Target, the LigA subunit domain-containing protein of a bacterial extradiol ring-cleavage dioxygenase LigAB (possibly one domain of it): MSNIFHDFDRPDSNPSMKEKEYSRILTAAVISEKFRKLLLSDPEMAVRMGFGGEAFHLDHADTHRLASIRATSLADFARQMNNTGAMVGIPCTAAD

Starting design, a 66-residue minibinder: SMTPKELLDDFKREMNKHAKKYPKIAKAAIDFGKQLYNEGLSASDLGFALRKVRYELSIIFKRLAQ

The two are predicted to dock like this:
Amino acid sequence: MSNIFHDFDRPDSNPSMKEKEYSRILTAAVISEKFRKLLLSDPEMAVRMGFGGEAFHLDHADTHRLASIRATSLADFARQMNNTGAMVGIPCTAAD
Amino acid sequence: SMTPKELLDDFKREMNKHAKKYPKIAKAAIDFGKQLYNEGLSASDLGFALRKVRYELSIIFKRLAQ
């Protein structure tokens, strides 16, 4: 199978750094109740504090976008992250 | 071509491989997968999100094992 995962379905040509950071943030919240509670209550502070001795590398604008999310569960937070375009690579509905 | 339920069950099976050594992490991951499944995502959206979390967890498990 040839490599069909090109960026032609999105204007962004390189999702790797931002997409990876959002995935790291989400996963930290999955595995740590303390980080999850902080993320849901104060996303900006959660990003600034980092997790597991590693910082998250998001610019100020992306951090502020996460801070606007109001969610009561991590799954709801993840869904809202997708709605803001923060989770690059989640496909739109396909006709297939 | 997996259904959303099959994707969740596969994710749970993968997390259960780590449950003896990391029971809290495996349980938390499975709980997240169940909640995300209940959000009603398409199979492709659910599969993508679960695949990303599984990949990041594999990195974390490797670091914890060193």

The site is mostly helical, formed by target residues E19 to I31 and L74 to N83 with neighbouring loops. The binder faces it with helices 2 and 3. All structures here are predicted, and every verdict on binding is computed from them, not measured. Each trial is compared with the baseline, the best design so far.

## Trial 1: Q35M and E39P

Q35M with E39P is predicted to destabilize the complex greatly. On binder helix 2, Q35 grazes target S73 and A75, while E39 rests on target A75 and forms a salt bridge with R79, close to the like-charged D76. The variant cannot be placed reliably. Proline removes the charge and may distort the helix, though its effect cannot be separated from that of Q35M.

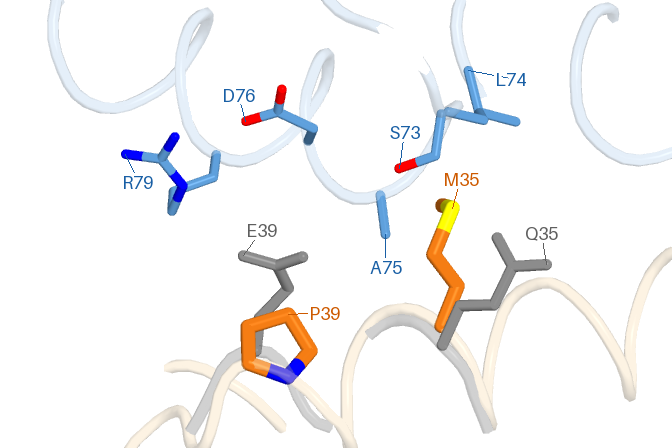
E39P and Q35M laid onto the earlier pose near target S73, A75, D76 and R79, with old side chains gray, new ones orange and target residues blue. Throughout, dashed lines are the polar contacts of just the one model drawn; the text counts only contacts that most of the models share.

## Trial 2: Q35L and Y55I

With Q35L and Y55I, predicted binding is much weaker. Binder Q35 only brushes target S73 and A75, and Y55 on helix 3 only brushes target K20. Both replacements remove polar groups, but such light contacts do not explain why no dependable pose emerges.

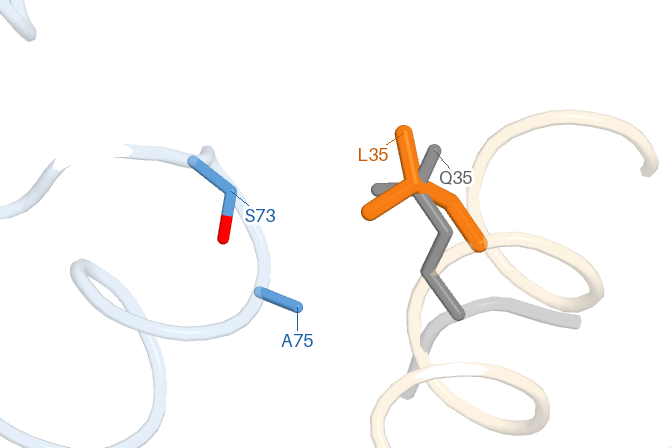
Q35L beside target S73 and A75.

## Trial 3: V53H and R63H

The design carrying V53H and R63H is far less likely to bind, by the model. On binder helix 3, V53 lies just within reach of target L26 and T27, and R63 pairs with target E54. The variant's placement is uncertain. A larger, polar ring may fit poorly beside target L26, and a mostly neutral histidine is a poor substitute in a salt bridge.

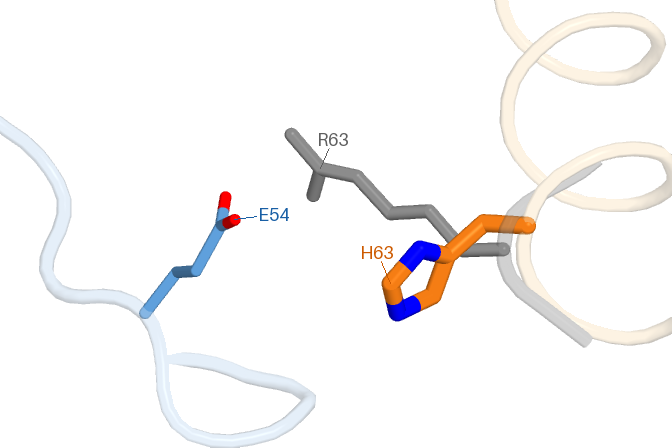
R63H overlaid on the earlier pose, with target E54.

## Trial 4: D45H and I60L

D45H and I60L leave predicted binding about the same. On binder helix 3, D45 lies against target I90 and I60 against target I31, whereas H45 merely grazes target N82 and L60 grazes I31. New packing of binder F32 on target A78 and binder V53 on target L26 may offset those losses. The starting design remains the baseline.

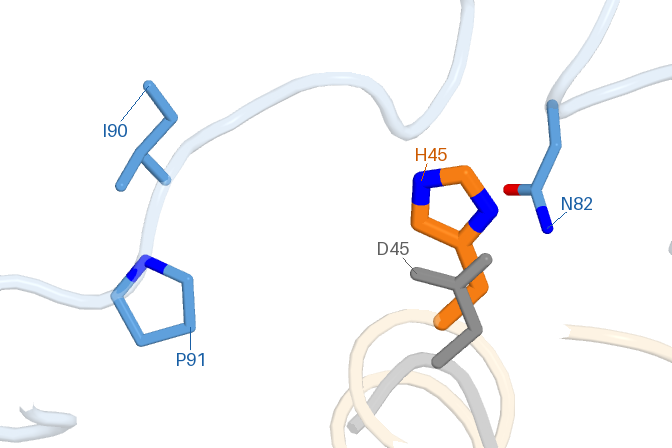
D45H with target N82, I90 and P91.

## Trial 5: A28Q and A29Y

A28Q with A29Y is predicted to boost binding greatly. The two alanines of binder helix 2 scarcely reach the target around V30 and I31. Q28 now lies against target I31 and hydrogen-bonds to its backbone, while Y29 covers target V30.

The pose also shifts. Binder Q35 and L41 settle on target A75, and binder E39 trades its salt bridge with target R79 for a hydrogen bond to S73. Binder I25 leaves target I31, and binder F48 leaves target G89. The longer side chains plausibly help by reaching a nonpolar patch, but neither can be credited alone. Both enter the baseline.

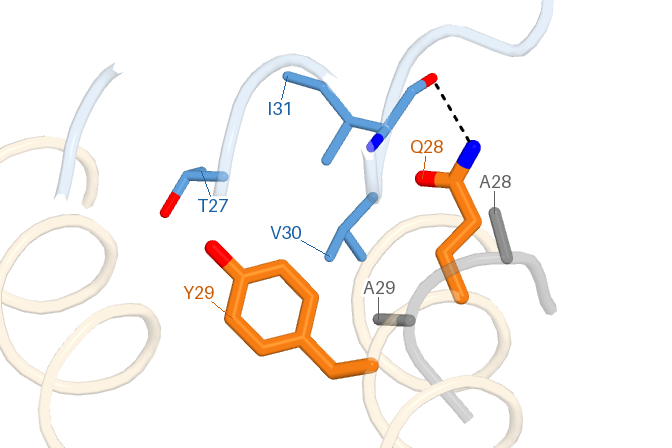
A28Q and A29Y with target T27, V30 and I31.

## Trial 6: Q28E and D45Y

The Q28E and D45Y variant is far inferior by the score. In the baseline, binder Q28 hydrogen-bonds to the backbone of target I31, and binder D45 lies against target R79 while hydrogen-bonding to N82. No trustworthy pose is found. Glutamate lacks glutamine's hydrogen-bond donor, and tyrosine puts a bulky neutral ring where a small acid meets arginine, so either could be responsible.

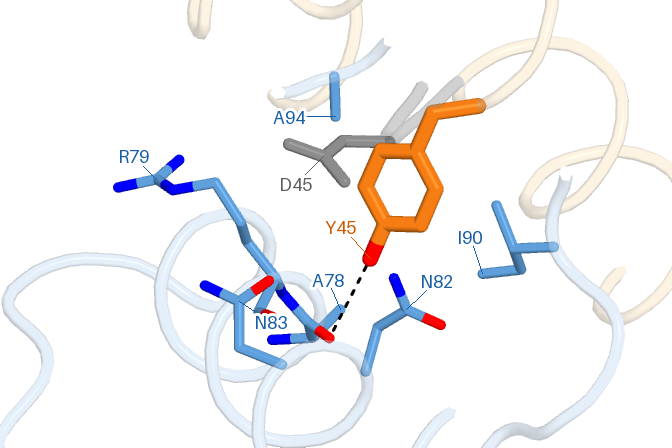
D45Y among target A78, R79, N82 and N83.

## Trial 7: Q28A and Q35E

Predicted binding is much weaker with Q28A and Q35E. Alanine cannot make the side-chain hydrogen bond from binder Q28 to target I31, and glutamate brings a charge to where binder Q35 meets target A75. A charge may be costly against that nonpolar surface, but without a reliable pose the cause stays open.

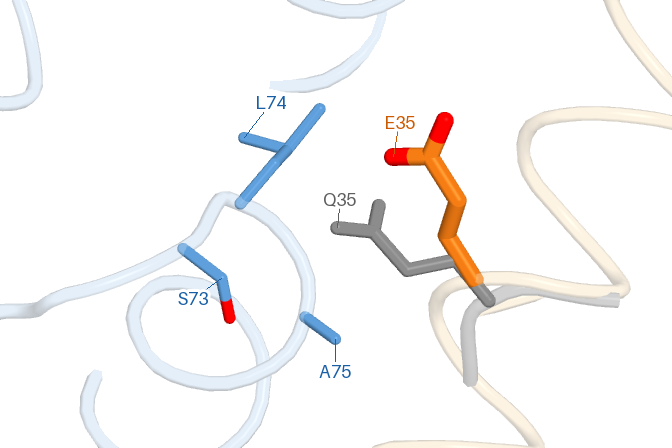
Q35E superimposed on the earlier pose, beside target S73, L74 and A75.

## Trial 8: Q35T and F48V

Together, Q35T and F48V are predicted to diminish binding sharply. Binder Q35 rests on target A75, and binder F48 spans target M81 and N82. The variant has no well-defined placement. Both new side chains are shorter and branched near the backbone, so they may lose reach and also suit a helix less well.

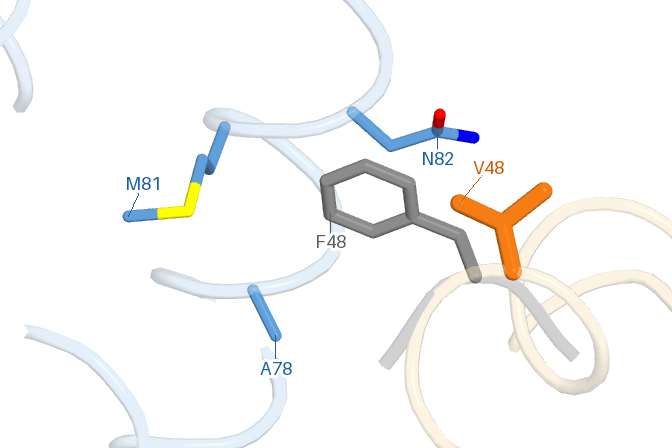
F48V laid onto the earlier pose, with target A78, M81 and N82.

## Trial 9: F32N and L36F

F32N with L36F is predicted to destabilize the complex severely. Binder F32 touches target V30 and L74, linking the two helical stretches of the site, and binder L36 sits on target A75. The model cannot place the variant with confidence. Asparagine probably gives up that hydrophobic link, while phenylalanine at binder position 36 may crowd target A75.

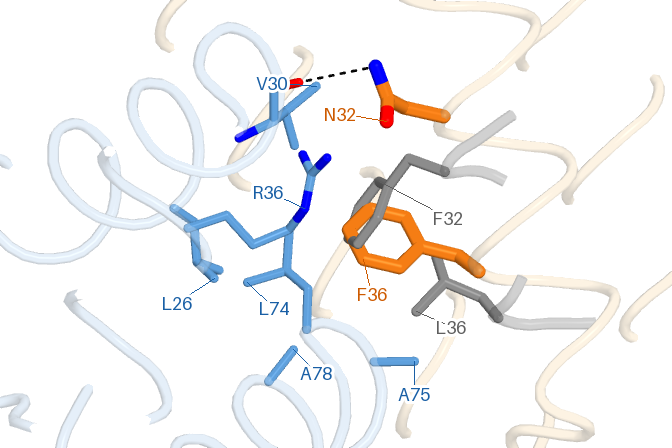
F32N and L36F with target L26, V30, L74 and A75.

## Trial 10: F48I and K52A

With F48I and K52A, the design is much less likely to bind, by the model. Binder F48 covers target M81 and N82. Binder K52 runs along target S23 and L26, with a backbone hydrogen bond to S23. No firm pose results, perhaps because both replacements take packing surface away from helix 3.

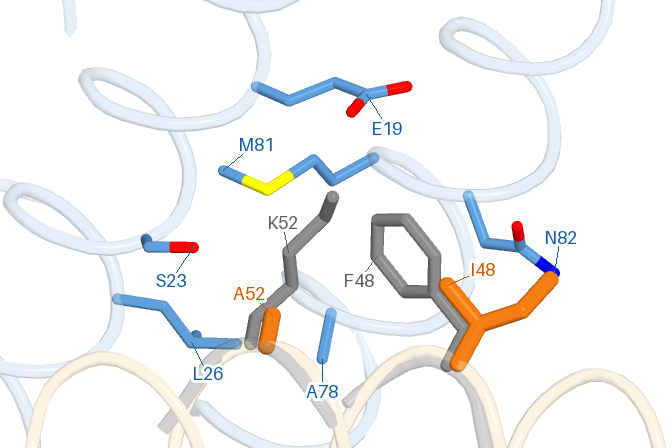
K52A and F48I overlaid on the earlier pose, with target E19, S23, L26, M81 and N82.

## Trial 11: A49S and E56T

A49S and E56T make predicted binding far weaker. Binder A49 lightly touches target L26 and A78, and binder E56 stretches across target S23, R24 and T27. The new arrangement is unresolved. Serine may be unwelcome between nonpolar neighbours, and threonine may be too short to cover the same ground as glutamate.

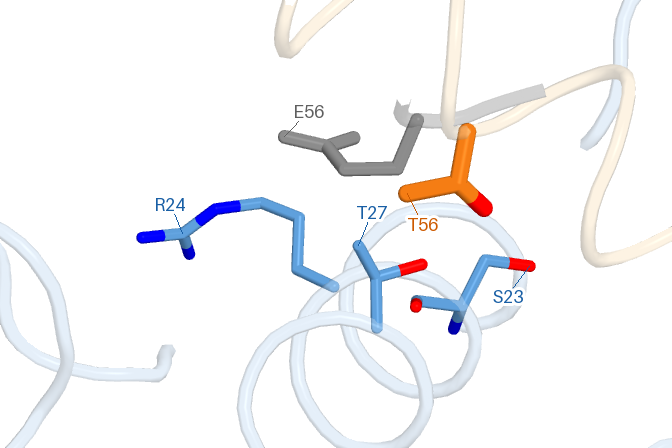
E56T beside target S23, R24 and T27.

## Trial 12: Q35F and I60V

The Q35F and I60V pair is far inferior by the score. Binder Q35 lies on target A75, while binder I60 only skims target T27. The variant yields no dependable pose. A rigid ring may not fit where glutamine does, but the contacts do not settle which replacement matters.

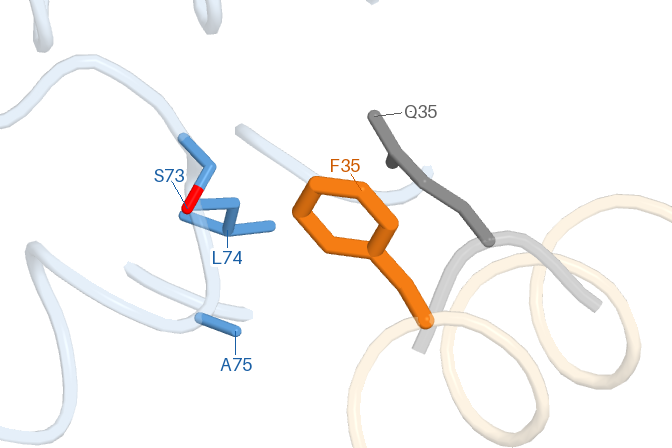
Q35F beside target S73, L74 and A75.

## Trial 13: Y29A and K52L

With Y29A and K52L, predicted binding is stronger. Binder L52 keeps the lysine's packing against target S23 and L26 and the backbone hydrogen bond to S23, and adds target Y22. Binder F48 gains target F5, and binder L57 gains target T27. Meanwhile, binder A29 barely reaches target V30, and binder L41 leaves target A75.

Leucine probably suits the nonpolar surface of target Y22 and L26 better than a charged lysine, and the binder's tyrosine at 29 appears dispensable in this setting. Both replacements are carried forward.

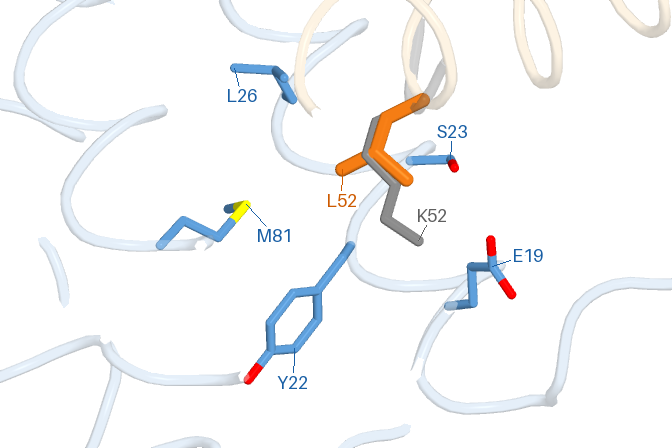
K52L with the old binder laid onto the new pose, among target E19, Y22, S23, L26 and M81.

## Trial 14: Q28A and S44A

The Q28A and S44A variant is about level by the score. Binder A28 loses the hydrogen bond and packing at target I31 but rests on target V30. Binder position 44 grazes target N82 either way, and binder F48 picks up target M87. The hydrogen bond therefore seems unnecessary here, and the baseline is unchanged.

This variant differs from the starting design only by S44A and K52L. Since position 44 makes so little contact, L52 is the likelier source of its advantage over the start.

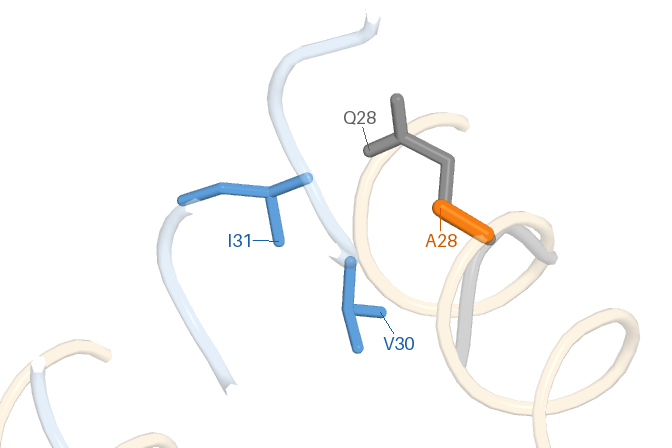
Q28A beside target V30 and I31.

## Trial 15: L52R and V53S

L52R with V53S is predicted to diminish binding greatly. Binder L52 lies against target Y22, S23 and L26, and binder V53 also meets target L26. The variant cannot be positioned reliably. A charge and a hydroxyl presumably make poor partners for this largely hydrophobic patch.

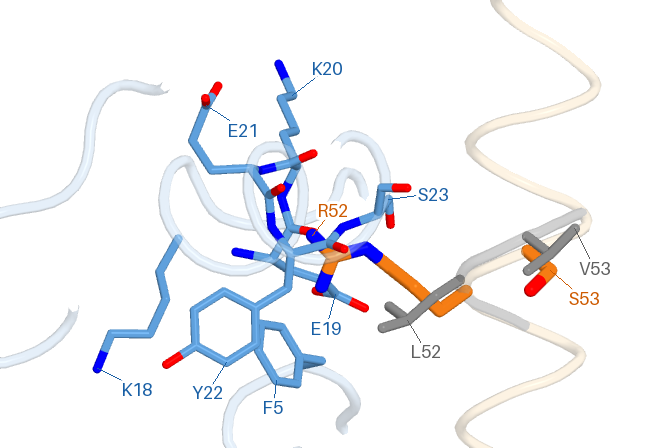
L52R and V53S superimposed on the earlier pose, near target F5, E19, Y22 and S23.

## Trial 16: F32K and S44F

F32K and S44F leave the design far less likely to bind, by the model. Binder F32 nestles among target L26, V30 and L74. Of these, K32 keeps only V30, and it comes up against the like-charged target R36. Binder F44, like the serine, only brushes target N82.

The pose shifts, parting binder Q35, L41 and F48 from target A75, R79 and F5, respectively. Lost hydrophobic packing and repulsion at position 32 are the likelier cause, although S44F is not tested separately.

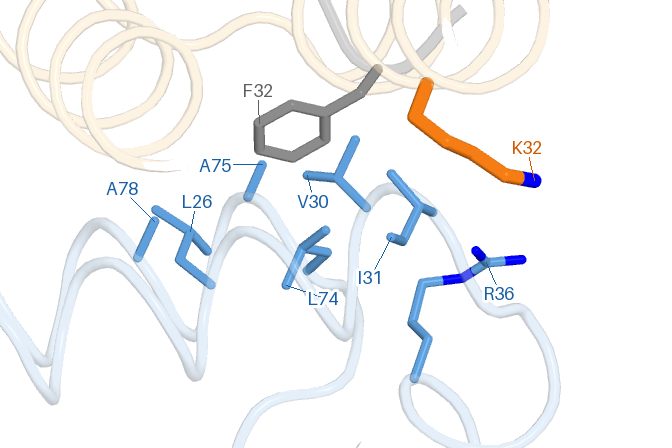
F32K among target L26, V30, R36 and L74.

## Trial 17: E39H and L52K

E39H with L52K is predicted to destabilize the complex greatly. Binder H39 touches target A75 and D76 but lacks the glutamate's hydrogen bond to target S73. Binder K52 forms a salt bridge with target E19 in place of the leucine's contacts with target Y22, S23 and L26.

In the shifted pose, binder R63 pairs with target E54, but binder Q28 loses its hydrogen bond to target I31, and binder Q35 and D45 leave target A75 and R79. The new salt bridges apparently do not repay the lost packing and hydrogen bonds, and neither replacement is kept.

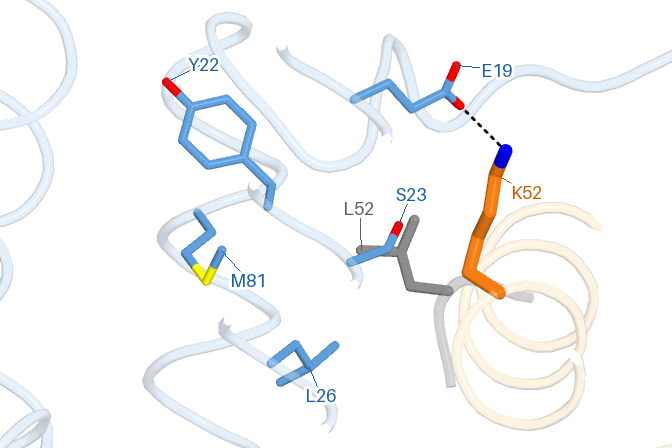
L52K with target E19, Y22, S23, L26 and M81.

## What the target wants

The best design overall comes from trial 13: SMTPKELLDDFKREMNKHAKKYPKIAKQAIDFGKQLYNEGLSASDLGFALRLVRYELSIIFKRLAQ

It differs from the start by A28Q and K52L. Its predicted binding is far stronger, and its interface is modelled with confidence.

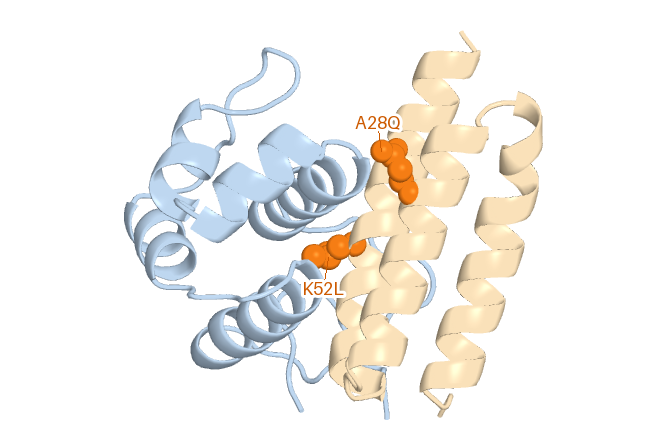
The whole final complex, with the target pale blue, the binder pale orange and the side chains that differ from the start as orange spheres.

The predictions favor a hydrophobic centre on the binder: F32 against target L26, V30 and L74, L52 and V53 around target L26, and a large aromatic F48 against target F5, M81 and N82. Binder L36 and L57 extend this packing to target A75 and T27.

Around that centre, they favor polar binder side chains: Q35 on target A75, E39 hydrogen-bonded to target S73, D45 hydrogen-bonded to target N82, and E56 along target S23, R24 and T27. Binder Q28 reaches the backbone of target I31, although alanine does about as well alongside L52 and A44.

Because replacements come in pairs, single-position lessons remain inferences. The predictions disfavor polar or charged residues at binder positions 32 and 53, a positive charge in place of L52, smaller branched residues at 48, and trading central packing for salt bridges. Every variant that replaces binder Q35 or E39 also has much weaker predicted binding.